User: A glutamate sits on a strand of the chaperone NapD from Desulfobulbaceae, between a short loop and a histidine, with a helix alongside. That patch is the site for a nanobody.

The target sequence, possibly a single domain, is: MPIGGAVIAIRPADMETATTQLLALAGVEIHGADQRGNIVAVLETQTCDEMERLLTAINECPLVLHAGLTYLNMEDQLADTVNTRTRPTGEDGAGV

The starting nanobody is: EVQLVESGGGLVQAGGSLRLSCVASGITISGRQLAWYRQPPGNERDWVATITTGLTYYADSVKGRFTVSRDNAKNTLYLQMNSLEPEDTATYYCWDNRNNIWGQGTLVTVSS

Here is the predicted structure of the unmutated complex.
Amino acid sequence: MPIGGAVIAIRPADMETATTQLLALAGVEIHGADQRGNIVAVLETQTCDEMERLLTAINECPLVLHAGLTYLNMEDQLADTVNTRTRPTGEDGAGV
Amino acid sequence: EVQLVESGGGLVQAGGSLRLSCVASGITISGRQLAWYRQPPGNERDWVATITTGLTYYADSVKGRFTVSRDNAKNTLYLQMNSLEPEDTATYYCWDNRNNIWGQGTLVTVSS
Repeated sequence: MPIGGAVIAIRPADMETATTQLLALAGVEIHGADQRGNIVAVLETQTCDEMERLLTAINECPLVLHAGLTYLNMEDQLADTVNTRTRPTGEDGAGV
Repeated sequence: EVQLVESGGGLVQAGGSLRLSCVASGITISGRQLAWYRQPPGNERDWVATITTGLTYYADSVKGRFTVSRDNAKNTLYLQMNSLEPEDTATYYCWDNRNNIWGQGTLVTVSS
């Protein structure tokens, strides 16, 4: 399942209202916030398409200035496509 | 399969107290963001409280009266409701934000 870390930038005056709105989003977990308007969140979704939609939904919130991923782990989505060492060495379609 | 089951609702007089429970299965609640919502009769579902890894958040209407907590050993989320008012009458739901899973709800009726 995709999991990512995000920083969500909010104007400090809007922090309480924006936090309440973010807490209502499925797949968003708030792990910290500062007084400069930065919220640290963990995003977790069932699919990569859902992760993209979630990040888009966060960025479309009126009070959100910007939200960006600081890391993204898609291990479940990539395991078979990136690990060619586990297949026979044939270079042209299945590696070992 | 993730399931949330609320309990502890009932009829209570204004000024009284109740503690709601939400028993989780299929997930471990430790360190997880979980929330309580309520739906007053004939109205939309309203946010009540959220607990995260080290933080709690409350709606203004319940702040100072309600306390969200969890017991990791029992895999259970709690909502302690004190100084209840008739406006607190609602069906209360717990919500697992990560999986977008709701419980079936427990009815709280506060009489004057």

How does the nanobody sit there?

Model: Every structure and binding effect here is computed, and none is measured. Numbering runs sequentially along each chain, with no antibody scheme. The nanobody's Q33 in CDR1 hydrogen-bonds to the target's strand, beside that glutamate, E29. CDR2 lies against the target's helix at T19 and L23, while CDR3 covers its L25–G27 loop and reaches E29 and E44.

User: Each mutant is compared with the current lead, initially that design. What does T53N do?

Model: The mutant is more likely to bind, by the model, and becomes the current lead. Threonine and asparagine at this CDR2 position both only graze the target's H31, so the contacts don't explain the gain.

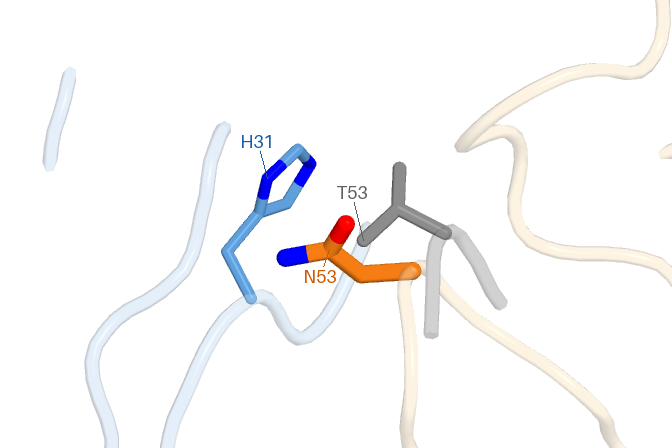
T53N beside the target's H31, with the old side chain gray, the new one orange and target residues blue. The close-ups each come from a single predicted structure, whose polar contacts are dashed; the text counts only contacts that most of the models share.

User: What about G31N, N97Y and R98Q together?

Model: Predicted binding becomes much less likely, with no reliable placement on the target. In the lead, G31 brushes the target's H31, N97 hydrogen-bonds to the backbone of its L25, G27 and V28, and R98 forms a salt bridge with its E44. Losing the CDR3 amide or charge could matter, but the substitutions can't be separated.

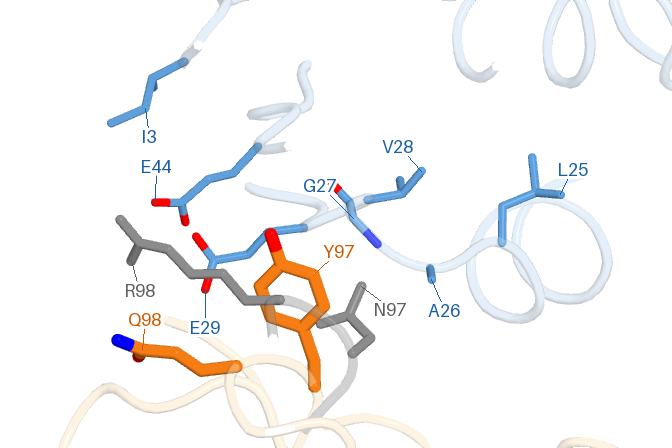
N97Y and R98Q near the target's L25–E29 and E44.

User: And N97P alone?

Model: By the model, it is far less likely to bind, and its position is uncertain. Proline has neither a side-chain amide nor a backbone NH. In this lead, CDR3 may depend on asparagine's bonds to the target's loop.

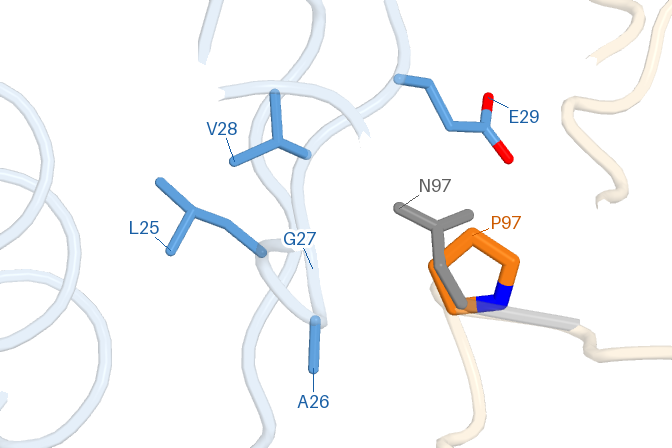
N97P laid onto the earlier pose, beside the target's L25–E29.

User: How does R98Y fare?

Model: The modelled chance of binding falls sharply, and no convincing complex forms. Arginine lies against the target's E44 and pairs with its charge. Tyrosine offers bulk but is neutral, which suggests the charge matters.

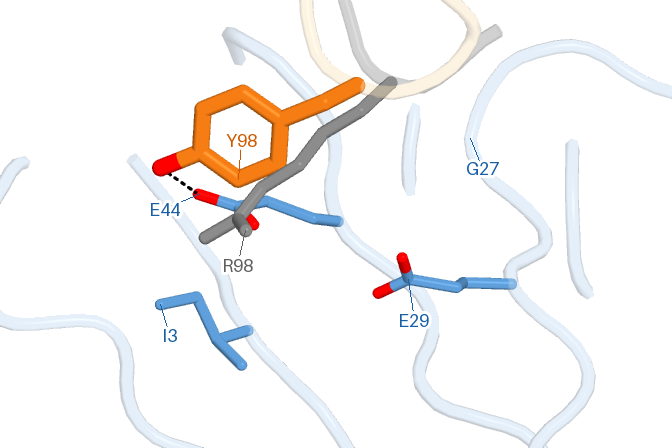
R98Y near the target's E29 and E44.

User: What happens with N97R?

Model: This mutant is much less likely to bind, the model says, and finds no settled position. Arginine can donate hydrogen bonds, but it is probably too long to reproduce asparagine's close fit to the target's L25 and V28 backbone.

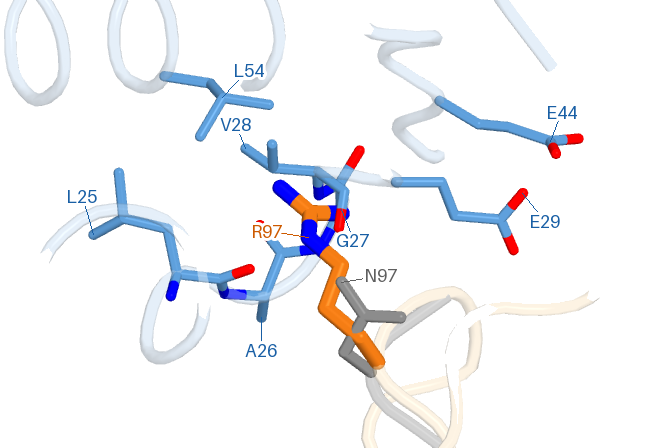
N97R laid onto the earlier pose, near the target's L25–E29 and E44.

User: Take T52L, N53H and Y57N together.

Model: Binding is predicted to be far less likely, with no dependable arrangement. In the lead's CDR2, T52 hydrogen-bonds to the target's I30 backbone, N53 skims its H31, and Y57 rests on its T19 and L23. The mutant gives up both the threonine hydroxyl and the tyrosine ring, and either loss could contribute.

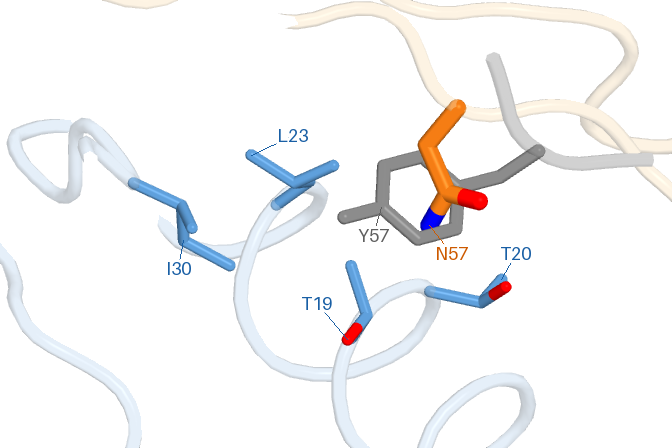
Y57N near the target's T19, T20 and L23.

User: What does L55M do?

Model: It makes binding more likely in the model, and this mutant is now the current lead. Leucine in CDR2 only brushes the target's I30, H31 and G32, whereas methionine settles against H31 and G32. Its flexible, unbranched chain plausibly follows the strand better.

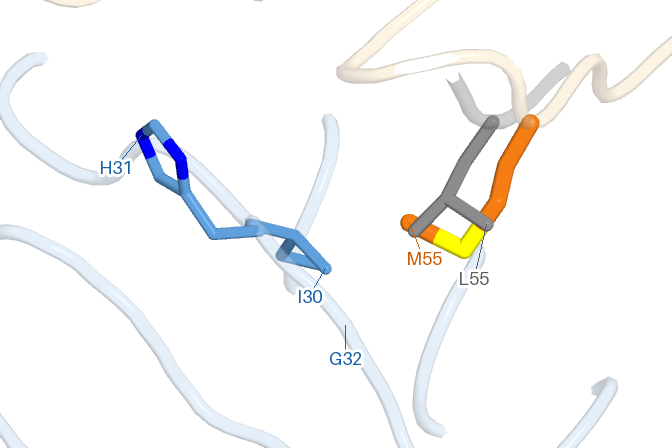
L55M beside the target's I30, H31 and G32.

User: And Y57F?

Model: The predicted likelihood of binding is about unchanged, so the current lead keeps tyrosine. Both rings lie on the target's T19 and L23, suggesting the hydroxyl is dispensable. Elsewhere, the nanobody's M55 loses its contact with the target's H31.

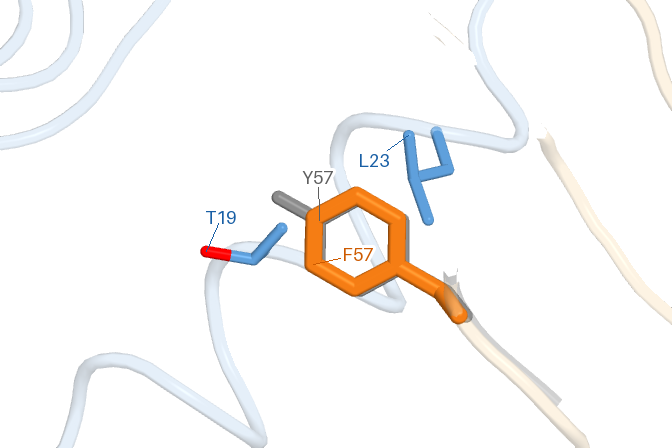
Y57F against the target's T19 and L23.

User: What about N97P with M55 in place?

Model: The model rates it much less likely to bind and cannot place it reliably. Asparagine still bonds to the target's L25, G27 and V28 backbone in this lead, and methionine over in CDR2 apparently doesn't compensate for replacing it.

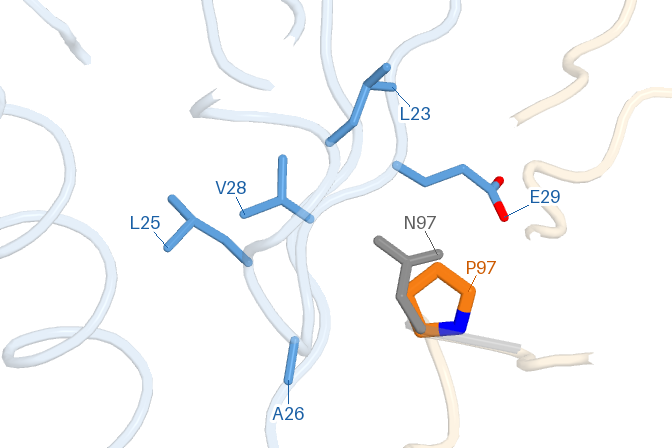
N97P laid onto the earlier pose, near the target's L25, A26 and V28.

User: How about T50L, T52W and N53L?

Model: Together they leave the nanobody far less likely to bind, by the model, with its position unresolved. In the lead, T50 touches the target's L23, while T52 and N53 hydrogen-bond to its I30 and H31 backbone. Larger, hydrophobic side chains may crowd this polar strand edge, though no single substitution can be blamed.

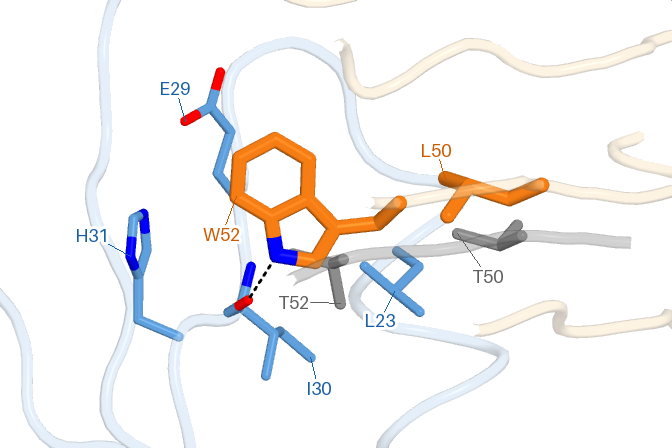
T52W and T50L near the target's L23, I30 and H31.

User: And G31S, Y57K and R98Y?

Model: Predicted binding is much less likely, and no clear complex emerges. The nanobody's G31 only grazes the target's H31, but its Y57 covers T19 and L23, and its R98 now pairs with E29 as well as E44. R98Y was damaging alone, so it may suffice here.

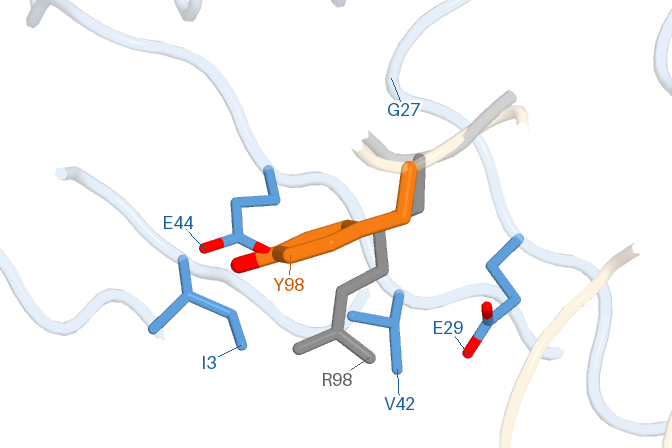
R98Y laid onto the earlier pose, near the target's E29, V42 and E44.

User: What does T52I do?

Model: The chance of binding drops steeply in the model, which finds no trustworthy fit. Threonine touches the target's I30 and hydrogen-bonds to its backbone. Isoleucine keeps the branching but is larger and lacks the hydroxyl, probably leaving that backbone without a partner.

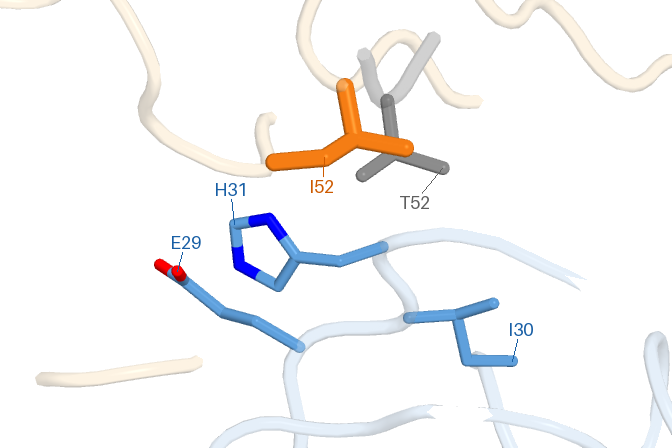
T52I beside the target's E29, I30 and H31.

User: Consider Q33Y, T52D and Y57H.

Model: This mutant is predicted to be far less likely to bind, and its placement is doubtful. In the lead, Q33 bonds to the target's L23 and I30 backbone and contacts E29, T52 bonds to I30, and Y57 covers the helix. All are disturbed at once, and aspartate may also be repelled by the target's E29.

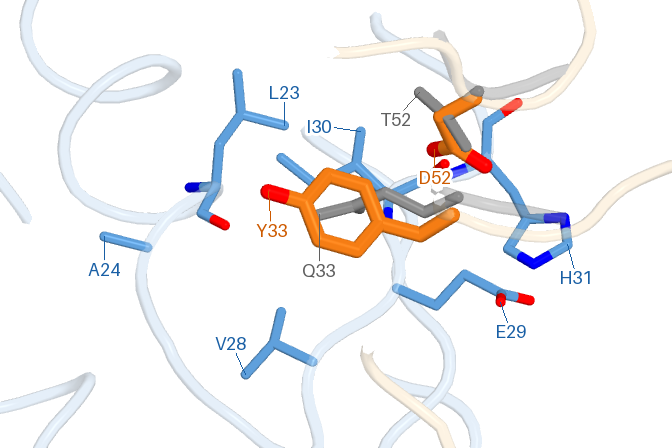
Q33Y and T52D laid onto the earlier pose, near the target's L23, E29 and I30.

User: What about Q33N?

Model: By the model, binding becomes much less likely, with no firm position on the target. Asparagine retains the amide but is one carbon shorter, so it probably cannot span the target's L23 and I30 backbone as glutamine does.

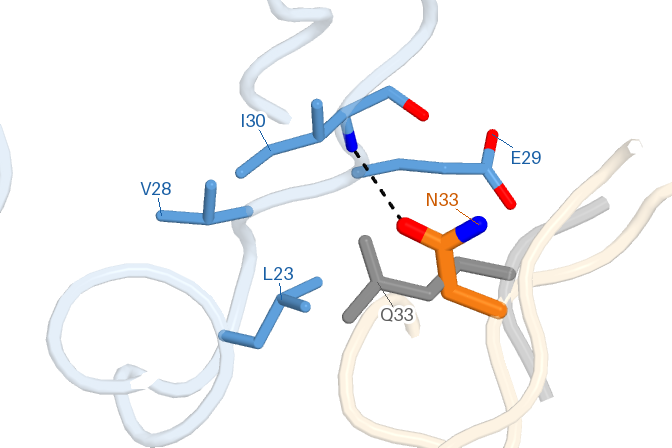
Q33N near the target's L23, E29 and I30.

User: And Q33V, Y57H and N99R?

Model: The combination is less likely to bind, according to the model. V33 touches the target's L23 but loses glutamine's hydrogen bonds, and H57 shifts from the target's T19 and L23 to T20. Position 99 in CDR3 makes no steady contact with either side chain.

The nanobody's N97 gains contacts around the target's loop, but its R32 loses a salt bridge to E29, its T52 the bond to I30, and its M55 the contact with H31. A looser hold on the strand may explain the decline.

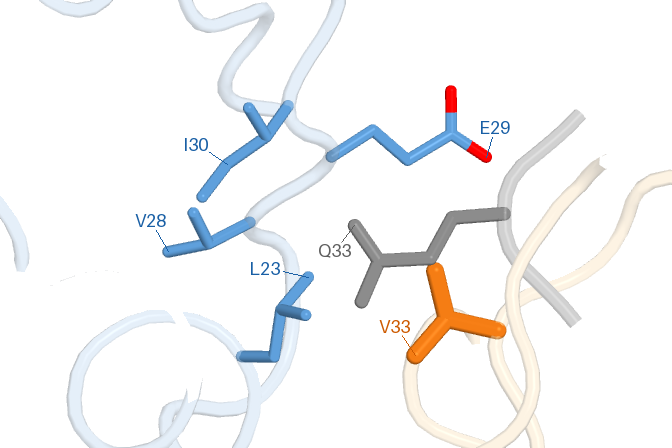
Q33V near the target's L23, E29 and I30.

User: How does R98Y alone fare in the current lead?

Model: It is far less likely to bind, by the model, and has no well-defined position. Tyrosine cannot replace arginine's salt bridges to the target's E29 and E44, again suggesting that this acidic patch favors a positive charge.

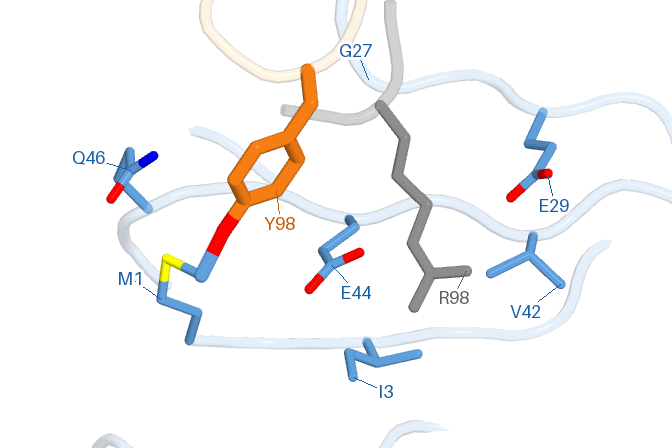
R98Y near the target's E29, V42 and E44.

User: And N99R alone?

Model: The model finds this mutant more likely to bind, making it the current lead. Asparagine has no steady contact, whereas arginine here lies against the target's M1 and E44 and forms a salt bridge with E44. That added pairing probably drives the gain.

The nanobody also shifts: its R98 reaches the target's V42, and its N97 trades a bond to L25 for one to L23. Its framework residues W47 and K63 lose contact with the target's T20 and E16, respectively.

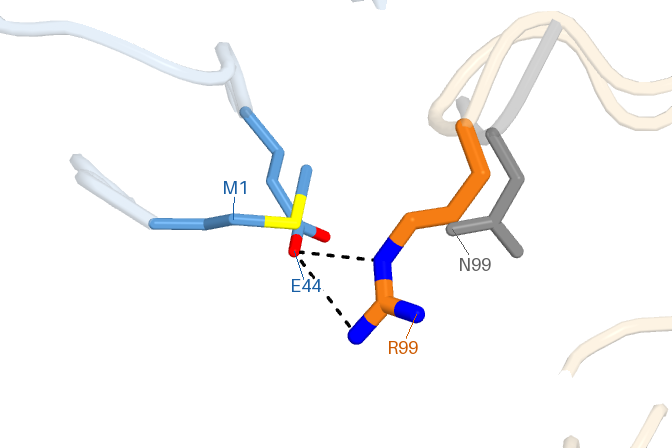
N99R beside the target's M1 and E44.

User: What happens with T52V?

Model: Modelled binding is much less likely. Valine is about threonine's size but has a methyl for the hydroxyl, so it loses the hydrogen bond to the target's I30 and only grazes that residue. With isoleucine also faring badly, the hydroxyl looks like the important feature.

The nanobody's N53 gains a bond to the target's H31, its N97 swaps L23 for L25 and V28, and its M55 leaves G32.

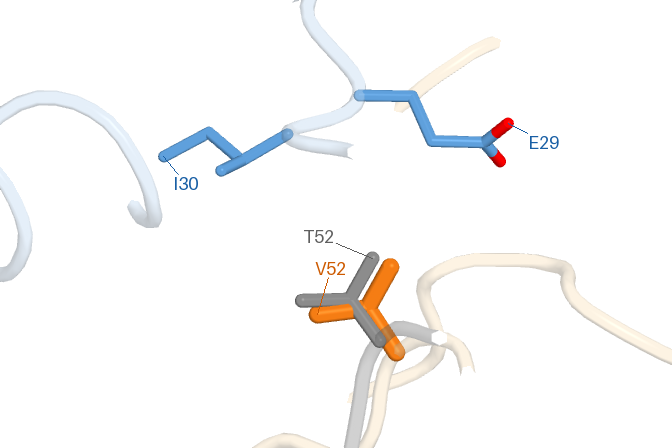
T52V beside the target's E29 and I30.

User: What about N53G, Y57F and N97P?

Model: This mutant is more likely to bind, by the model, and takes over as the current lead. G53 gives up the bond to the target's H31, while F57 still covers its T19 and L23. P97 loses the bond to the target's L23 but keeps the backbone pairing with G27, presumably through its carbonyl. The nanobody's W47 regains the target's T20 and its W95 reaches L25, while its M55 leaves G32.

Proline was harmful in earlier leads, so context matters. Perhaps R99 now secures CDR3 enough for a rigid residue to fit, but the accompanying substitutions could be responsible, and none earns the credit alone.

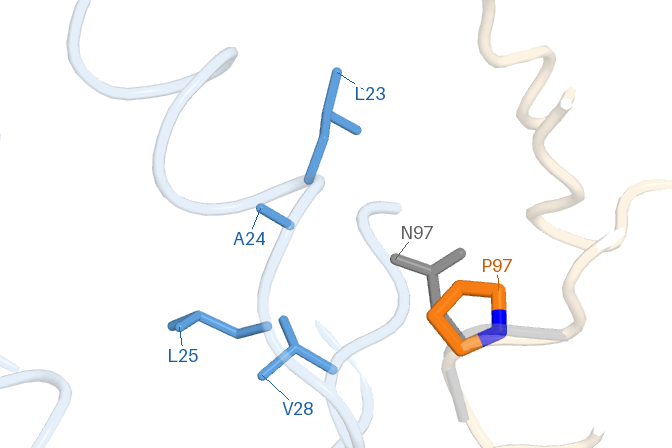
N97P near the target's L23, A24, L25 and V28.

User: Which design is best overall?

Model: That one, which carries T53G, L55M, Y57F, N97P and N99R relative to the start. By the model, it is far more likely to bind than the starting nanobody, and its interface is confidently predicted.

Its sequence is: EVQLVESGGGLVQAGGSLRLSCVASGITISGRQLAWYRQPPGNERDWVATITGGMTFYADSVKGRFTVSRDNAKNTLYLQMNSLEPEDTATYYCWDPRRNIWGQGTLVTVSS

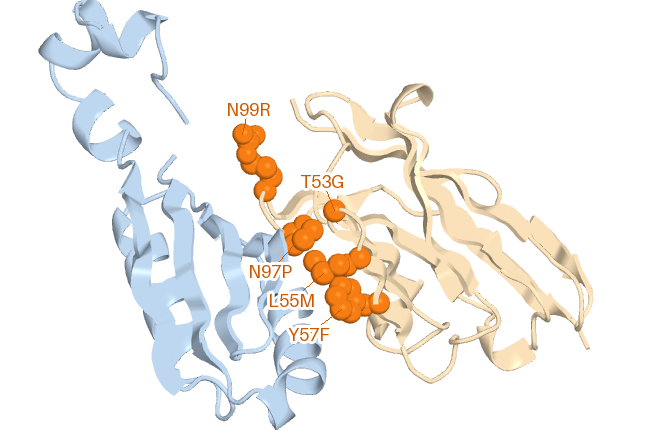
The whole final complex, with the target pale blue, the nanobody pale orange and side chains that differ from the start as orange spheres.

User: So what does this target want from a binder?

Model: The predictions favor precise hydrogen bonds to its exposed backbone, from the nanobody's glutamine at 33 to L23 and I30, and from its threonine at 52 to I30. They favor arginines at 98 and 99, facing the target's acidic E29 and E44.

Nonpolar contact completes the interface. Tyrosine or phenylalanine at 57 covers the target's T19 and L23, supported by the nanobody's W47 and T50, while its W95 covers A24–A26. Methionine is preferred to leucine at 55, although its contacts vary. Position 97 pairs with the target's G27 backbone and suits asparagine, with proline favored only in the final combination.

The changes to avoid, by these predictions, are shortening Q33, replacing the hydroxyl of T52 with a hydrophobic group, putting a long side chain such as arginine at 97, and removing the charge of R98.